Shaping a minibinder against an actinomycete glycosyltransferase domain

Our target was a glycosyltransferase subfamily 4-like N-terminal domain-containing protein from Actinomycetes.

Target sequence: MRIVQLANFYSPTSGGLRTVVDTLGRGYATRGHERVLVVPGDRARRRRTAGGWLITVPGVPVGGGYRVMPRSGPVLRLLDDLAVGPVSIEVSDKTTLLTAGEWARRRGVRTVLFSHERLDRWIAARLPRLEALGGSLFARAVHGWNRGIASRFDTVVVTSDYAEREFAGLDVSLRRVPLGVDLATFRPARAARARTGPVRLVYAGRLSPEKNPAAAVGAVRELLSAGTRVRLDVYGEGPERVRLARQARDLPVVFHGHVGDRAALAAALARADVAFAPSVAETFGLSILEAMACGTPVVTSVTGGAPELLSPGAGVAVPATPAGLAAGVAEVLSWPVAVRRAAARERAERFPWSRTIEAMLALHTSSAS

Starting binder: RLSRKDRKAFKFFEKLFLKIVFDYFHGSINQREFGKAFLIFLIRFTRFARSHSDDDDDRDRDRR

Here is the predicted structure of the unmutated complex.
Amino acid sequence: MRIVQLANFYSPTSGGLRTVVDTLGRGYATRGHERVLVVPGDRARRRRTAGGWLITVPGVPVGGGYRVMPRSGPVLRLLDDLAVGPVSIEVSDKTTLLTAGEWARRRGVRTVLFSHERLDRWIAARLPRLEALGGSLFARAVHGWNRGIASRFDTVVVTSDYAEREFAGLDVSLRRVPLGVDLATFRPARAARARTGPVRLVYAGRLSPEKNPAAAVGAVRELLSAGTRVRLDVYGEGPERVRLARQARDLPVVFHGHVGDRAALAAALARADVAFAPSVAETFGLSILEAMACGTPVVTSVTGGAPELLSPGAGVAVPATPAGLAAGVAEVLSWPVAVRRAAARERAERFPWSRTIEAMLALHTSSAS
Amino acid sequence: RLSRKDRKAFKFFEKLFLKIVFDYFHGSINQREFGKAFLIFLIRFTRFARSHSDDDDDRDRDRR
Repeated sequence: MRIVQLANFYSPTSGGLRTVVDTLGRGYATRGHERVLVVPGDRARRRRTAGGWLITVPGVPVGGGYRVMPRSGPVLRLLDDLAVGPVSIEVSDKTTLLTAGEWARRRGVRTVLFSHERLDRWIAARLPRLEALGGSLFARAVHGWNRGIASRFDTVVVTSDYAEREFAGLDVSLRRVPLGVDLATFRPARAARARTGPVRLVYAGRLSPEKNPAAAVGAVRELLSAGTRVRLDVYGEGPERVRLARQARDLPVVFHGHVGDRAALAAALARADVAFAPSVAETFGLSILEAMACGTPVVTSVTGGAPELLSPGAGVAVPATPAGLAAGVAEVLSWPVAVRRAAARERAERFPWSRTIEAMLALHTSSAS
Repeated sequence: RLSRKDRKAFKFFEKLFLKIVFDYFHGSINQREFGKAFLIFLIRFTRFARSHSDDDDDRDRDRR
């Protein structure tokens, strides 16, 4: 069948959204479906790719080099042209592309809204004073927007139980579809690491307040004070970089900057003894699965979706404070090395991308008529 | 530390969100007007949030 993916804010720098959309699309194409990806561009274009057709629609500029597809006109005319024979629409946007849900309902075309982020927590993590200042009005406003989503789409897909709660009480078919990990790229090192040096900790991610990297740096101080020899390797960039470097001045913390090569990132994760994922509002946590796929247990926040990825021996969920993270590291280190590394890898193996792709195909191809 | 420009931008989005919500729930704008204002907020804020990632290191700035 034809599966049409619509996405806004799709760029080489989109991170998780691009990864998910591309991986799903490639999966649909290799399983014999006609995949079409529709994104905003500066002009109308059609190009054949390994993952199917790539179509750009002229987008409205919104600053910073970004464009969004308008609510009507070119996108809806393109959908009229594409809706010949069996077709299903997958929308990866909660802004202008909600109109595609209305279009699909008028034509009896199947639609899915793929919710990549839990909207209320995504906003609150970036604008933390909104809850303090707005109280229940903030929650009611976001819930009203989510009601608008629920009224426009046949199915809403979320990636975690945590994300599922955003649509609680709304009249929509809700499906939980966990994401996956590239188990070939992210794998344990072939040789065991020598155990004569300090404990190696890793943080790999954006250096922004919502990801809480400051707590990981603070955990190094806690562990040193408790007599544990540690080193923290930090991979990534972000607005907190200067503050974190100052916080880490007299600590064994090394800032490596961004690592664009996935193989280099996988090697860094595989060399670590423990990985931090201290975001309090992570919707799913692709980076958590990547560390675990490399055989590296993860210390996560107790809040958000991240704890759902853990199993016994694969990591721990803790209060995402310096003391909590330090205690989590100490707990992980109390486990036999071979046991914890095997448990982390075995847990990540439960999340192959093929499981995600097949679940989505079941939604797109099911005879719900 | 966030730049002065970035801190001003975060405060702007907080004020914008609160104004839209208060205007709606106090009756100064109707449901249709709220929907348009909230949509514009989401687009502008999403762009702002994405432009403050370290995606500059991911971009191929040496296209030769």

Every structure and outcome here came from a model's prediction, and none from an experiment.

The first mutant was F25L+F34V. On the binder's first helix, F25 lay against target L137 and R140, while F34, on the second, touched target A141. Relative to the starting design, predicted affinity was lowered. The model could not place this mutant reliably. Both swaps replaced a ring with something smaller, so perhaps the helices no longer covered this patch as well.

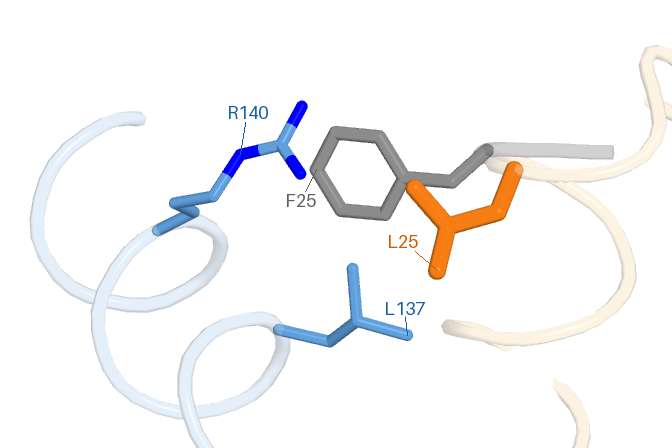
F25L laid onto the earlier pose near target L137 and R140, with the old side chain gray, the new one orange and target residues blue. In every panel, a dashed line is a polar contact in that particular model; the discussion ignores those that don't recur across predictions.

Next came D60Y+R63S, in the binder's charged tail, where neither residue had a lasting contact. For this mutant, predicted affinity held about steady. Y60 settled against target V259, D261 and R262, S63 grazed D261, and binder R59 reached target L265. The added contacts brought no evident gain, so we kept the starting design.

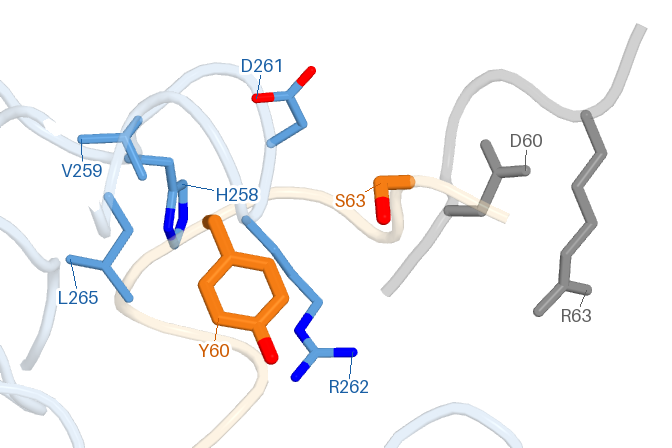
D60Y+R63S near target V259, D261 and R262, with the old binder laid onto the new pose.

In V21Y+D57E, the first-helix valine had rested on target L137, and the tail aspartate had only brushed target H258. The affinity prediction went down, and no trustworthy pose emerged. Tyrosine may have been too bulky for the valine's place, though the tail swap could also have contributed.

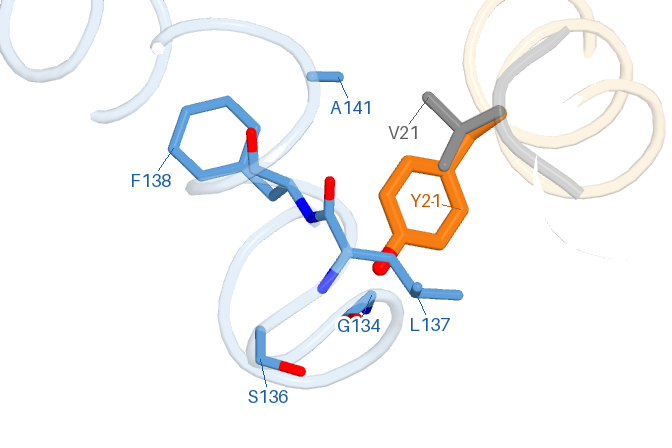
V21Y laid onto the earlier pose near target L137, F138 and A141.

Then we had E14V+D54N. E14, on the first helix, touched target L127, and D54, just past the second, touched target E237 and G238. The pair was predicted to be unfavorable for binding, and its placement was uncertain. Each swap removed a negative charge, a possible cost against an arginine-rich target.

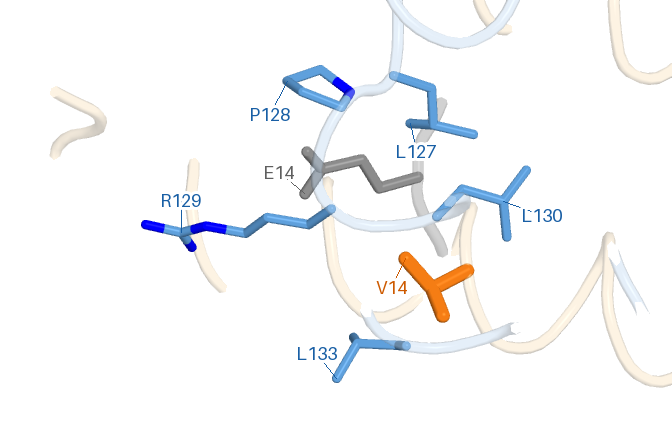
E14V near target L127, R129 and L133.

L18F+F25L exchanged side chains along the first helix, where L18 met target L130 and L133, and F25 met L137 and R140. The predicted consequence was weakened binding, with no dependable pose. The binder's composition had not changed at all, which suggested that it mattered where each hydrophobic shape sat.

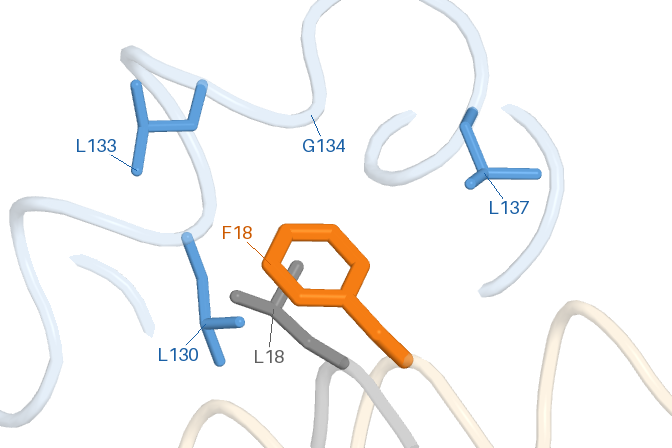
L18F near target L130, L133 and L137.

L42A+S51A took us to the second helix. L42 leaned on target W145, and S51 skimmed target Y66. This mutant looked, in the prediction, like a worse binder than the best design so far. Its position was unresolved, but alanine probably could not fill the space that leucine had occupied beside the tryptophan.

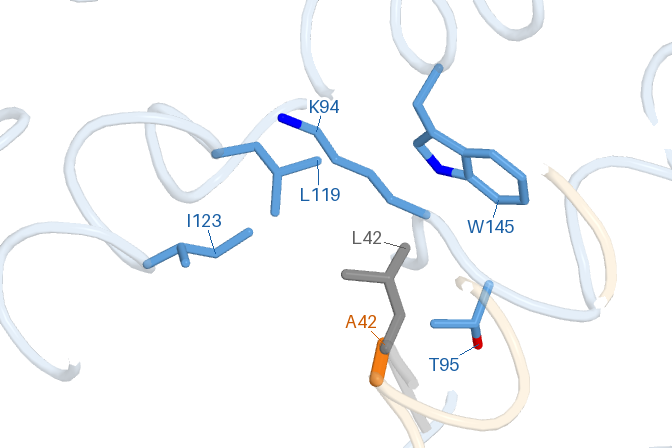
L42A laid onto the earlier pose near target T95, L119 and W145.

Now consider L2K+F38L. L2, near the binder's N-terminus, hardly reached target P239 and E240, while second-helix F38 sat against target W145. Predicted affinity was lowered, again without a reliable pose. Losing an aromatic partner for the tryptophan was a plausible cause, although the new lysine was not tested separately.

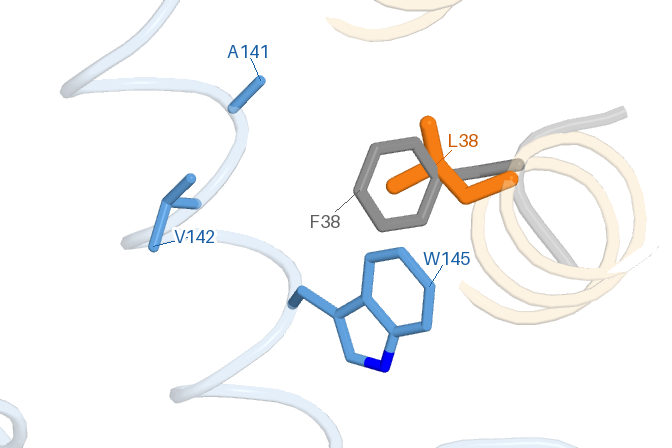
F38L near target A141, V142 and W145.

R47A+S53G changed the far end of the second helix and the loop after it. R47 had lain across target V62, G63 and Y66, and S53 had grazed target R206. For this mutant, predicted affinity improved greatly. The binder shifted, with A47 against V62 and Y66 and G53 still just touching R206. Binder D57 gained a salt bridge to target K211, though it also approached the like-charged E282. Removing a long arginine may have let the helix seat better, and glycine may have helped the tail turn away. Both swaps were carried forward in the new best design so far.

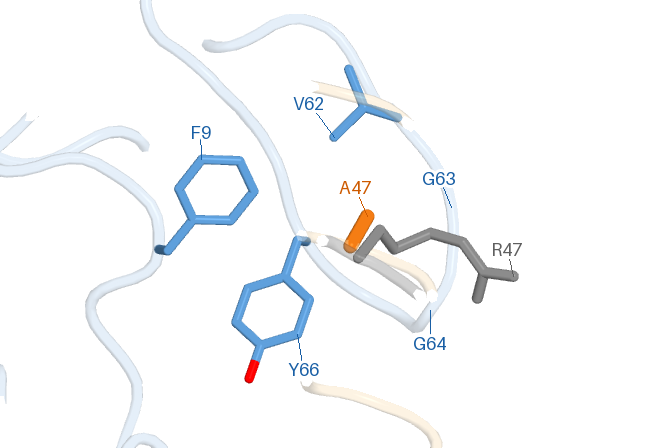
R47A near target V62, G63 and Y66.

On that background came I43L+D54Y. Second-helix I43 touched target V62, V68 and T95, while D54 by now had no stable partner. The pair was predicted to be favorable for binding. L43 kept those neighbors and added target F9 and T96. Y54 lay against target P209 and P239 and made a backbone hydrogen bond with R126. Binder E14 gained target L133 and binder L42 gained target T95, although the D57 salt bridge disappeared. Leucine's different branching may have suited the pocket, and aromatic rings often sit well on prolines. We could not divide the credit, and both swaps joined the best design so far.

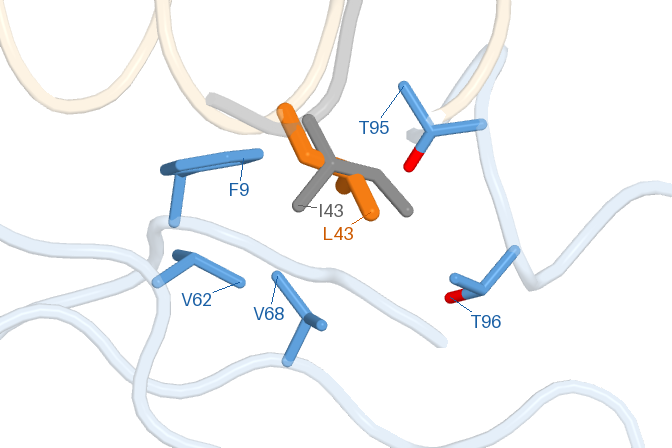
I43L near target F9, V62, V68, T95 and T96.

Next was L2F+F38S. Binder L2 had been at the fringe of target P209, P239 and E240, and F38 against target W145. The predicted consequence was greatly weakened binding. F2 reached P209, and S38 still touched W145, but the newly gained contacts of binder E14 with L133 and L42 with T95 were lost. A small polar serine was presumably a poor substitute for a ring, even while it stayed in contact.

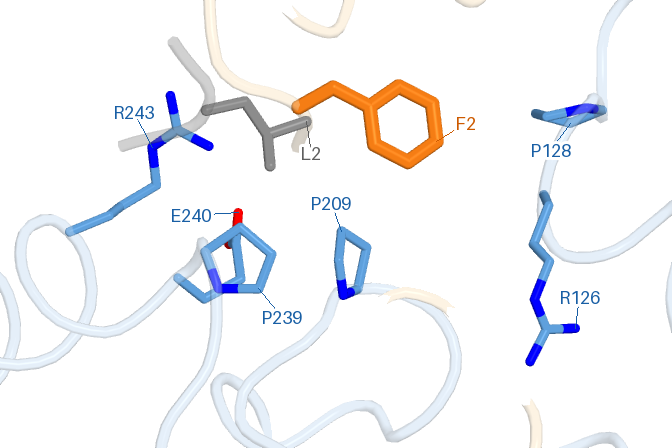
L2F near target P209, P239 and E240.

F25L+F45W altered one ring on each helix. F25 covered target L137, R140 and A141, and F45 nestled among target W122, R126 and L127. The modelled mutant looked like a far worse binder than the best design so far, and could not be placed with confidence. Tryptophan might have crowded its site, but F25L had also appeared in two earlier losses and was just as suspect.

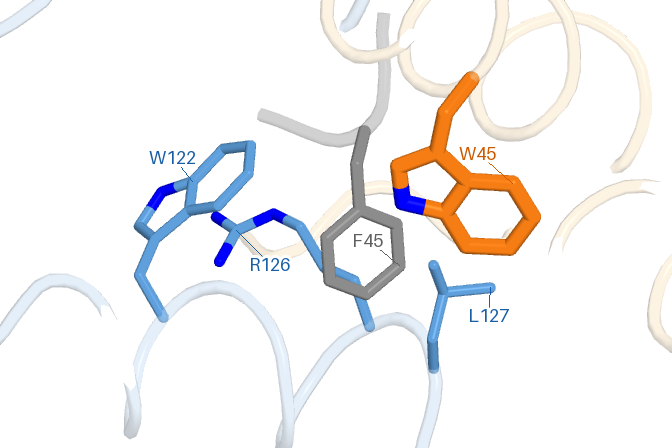
F45W near target W122, R126 and L127.

Take L2R+F45V, which changed the loosely held binder L2 and that same ring beside target W122, R126 and L127. Relative to the best design so far, predicted affinity was sharply lowered. R2 found no lasting partner, and V45 kept W122 and L127 but lost R126. Binder E14 moved from target L133 toward L127. Valine probably underfilled the site, and it also favors helices less than phenylalanine does.

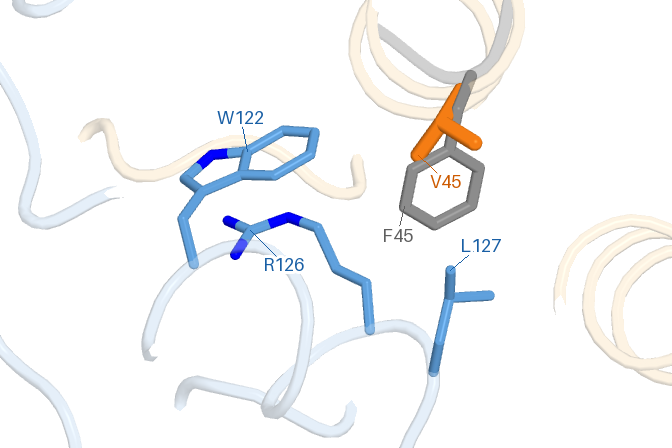
F45V near target W122, R126 and L127.

In A47Q+D60Y, the alanine had been sitting against target V62 and G63, and the aspartate now had a backbone hydrogen bond with target H258. For this mutant, predicted affinity declined steeply. Q47 extended to target G64 and Y66, while binder L43 lost V62. Y60 lay on target V259, R262 and L265 without the hydrogen bond. D60Y had been tolerated in an earlier pair, which pointed toward crowding by glutamine, though the tail's contacts had changed since then.

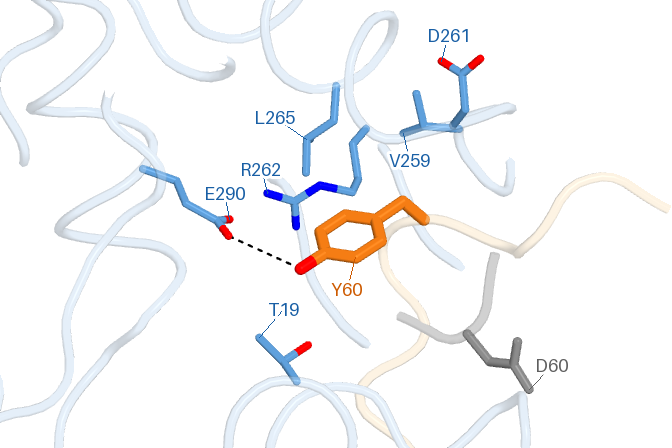
D60Y near target V259, R262 and L265, with the old binder laid onto the new pose.

Then came L18V+A47L. Binder L18 rested on target L130 and L133, and A47 on V62 and G63. The affinity prediction went far down, and no convincing pose was found. Valine may have fallen short of the target leucines. At position 47, arginine, glutamine and now leucine had all fared worse than alanine, consistent with limited room, although each comparison included another swap.

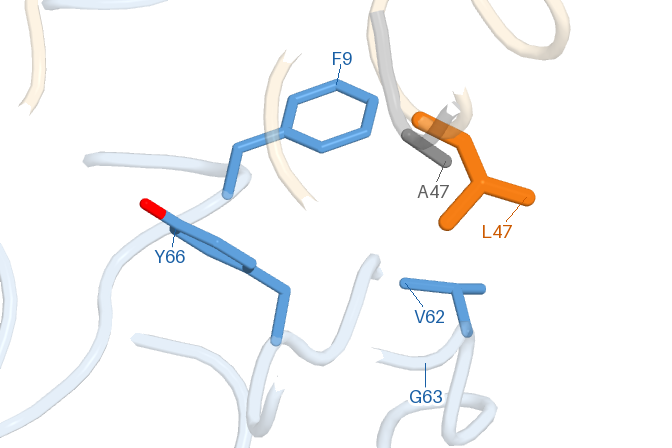
A47L near target V62, G63 and Y66.

F38S+D55E changed the ring facing target W145 and a tail aspartate that hydrogen-bonded to target W122 and formed a salt bridge with R126. The pair was predicted to be strongly unfavorable for binding. S38 still touched W145, but E55 had only a backbone hydrogen bond with R126. Glutamate kept the charge, yet its extra length apparently spoiled the geometry. Since F38S had already appeared in a large loss, the cost of D55E itself remained unclear.

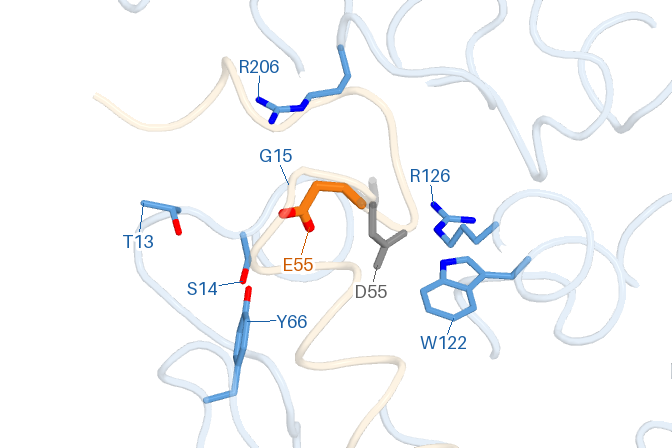
D55E near target W122, R126 and R206.

In F38L+D60F, binder F38 again started against target W145, and D60 bonded to target H258. The predicted consequence was much weaker binding. L38 stayed on W145, and F60 spread over target S14, V259, D261, R262 and L265, but the hydrogen bond went. As with serine at position 38, binder L42 lost T95 and E14 lost L133. Shrinking that ring may have unsettled the helices in a way that extra tail contacts could not repay.

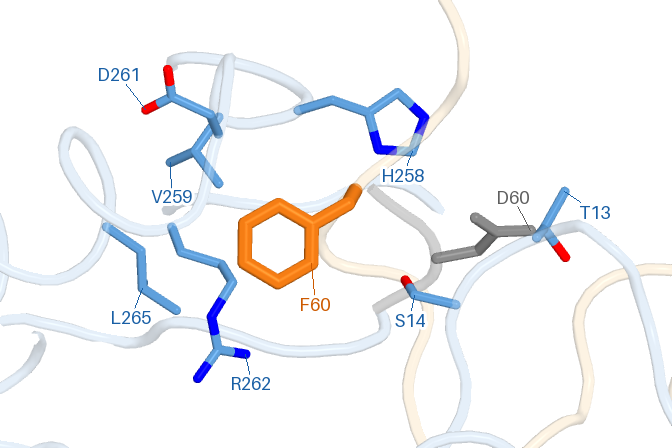
D60F near target S14, V259, R262 and L265.

F13K+F34L changed first-helix F13, which touched target L127, and second-helix F34, which touched target A141. By prediction, this looked like a much poorer binder than the best design so far. Neither new residue held a contact, and the binder shifted, with G53 losing its hydrogen bond to target R206 and Y54 leaving P209. The two rings may have helped hold the whole binder in position.

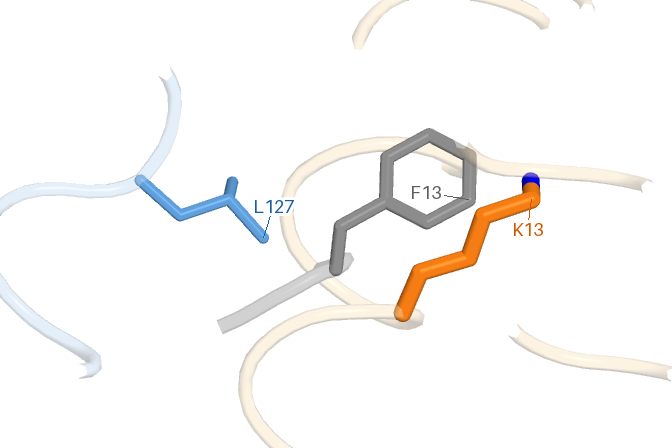
F13K near target L127.

The best design overall was therefore R47A+S53G+I43L+D54Y, predicted to bind far better than the start, with a confidently modelled interface.

Final binder: RLSRKDRKAFKFFEKLFLKIVFDYFHGSINQREFGKAFLIFLLRFTAFARSHGYDDDDRDRDRR

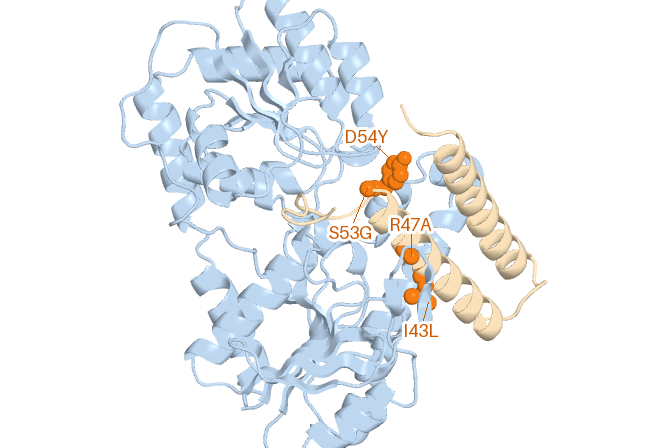
The whole final complex, with the target pale blue, the binder pale orange and side chains that differ from the start as orange spheres.

So what did this target want? The predictions favored two helices presenting a broad hydrophobic face. On the first, binder F10, F13, F17, L18, V21 and F25 covered the target's surface from L127 to A141, with E14 forming a salt bridge to R129. On the second, they favored phenylalanine at 34 beside target A141, phenylalanine at 38 and leucine at 42 against W145, and phenylalanine at 45 among W122, R126 and L127. Further along, the best combination had leucine at 43 in the pocket around target F9, V62 and T95, and a small alanine at 47 against V62 and G63.

In the tail, the favored design had glycine at 53, tyrosine at 54 against the target's prolines, and a short aspartate at 55 meeting W122 and R126. The predictions argued against shrinking the interface phenylalanines or making them polar, adding bulk at 47, or placing a ring at 60 merely to add contacts. Because every mutant carried two swaps, these preferences were inferences from pairs, and each would need testing alone.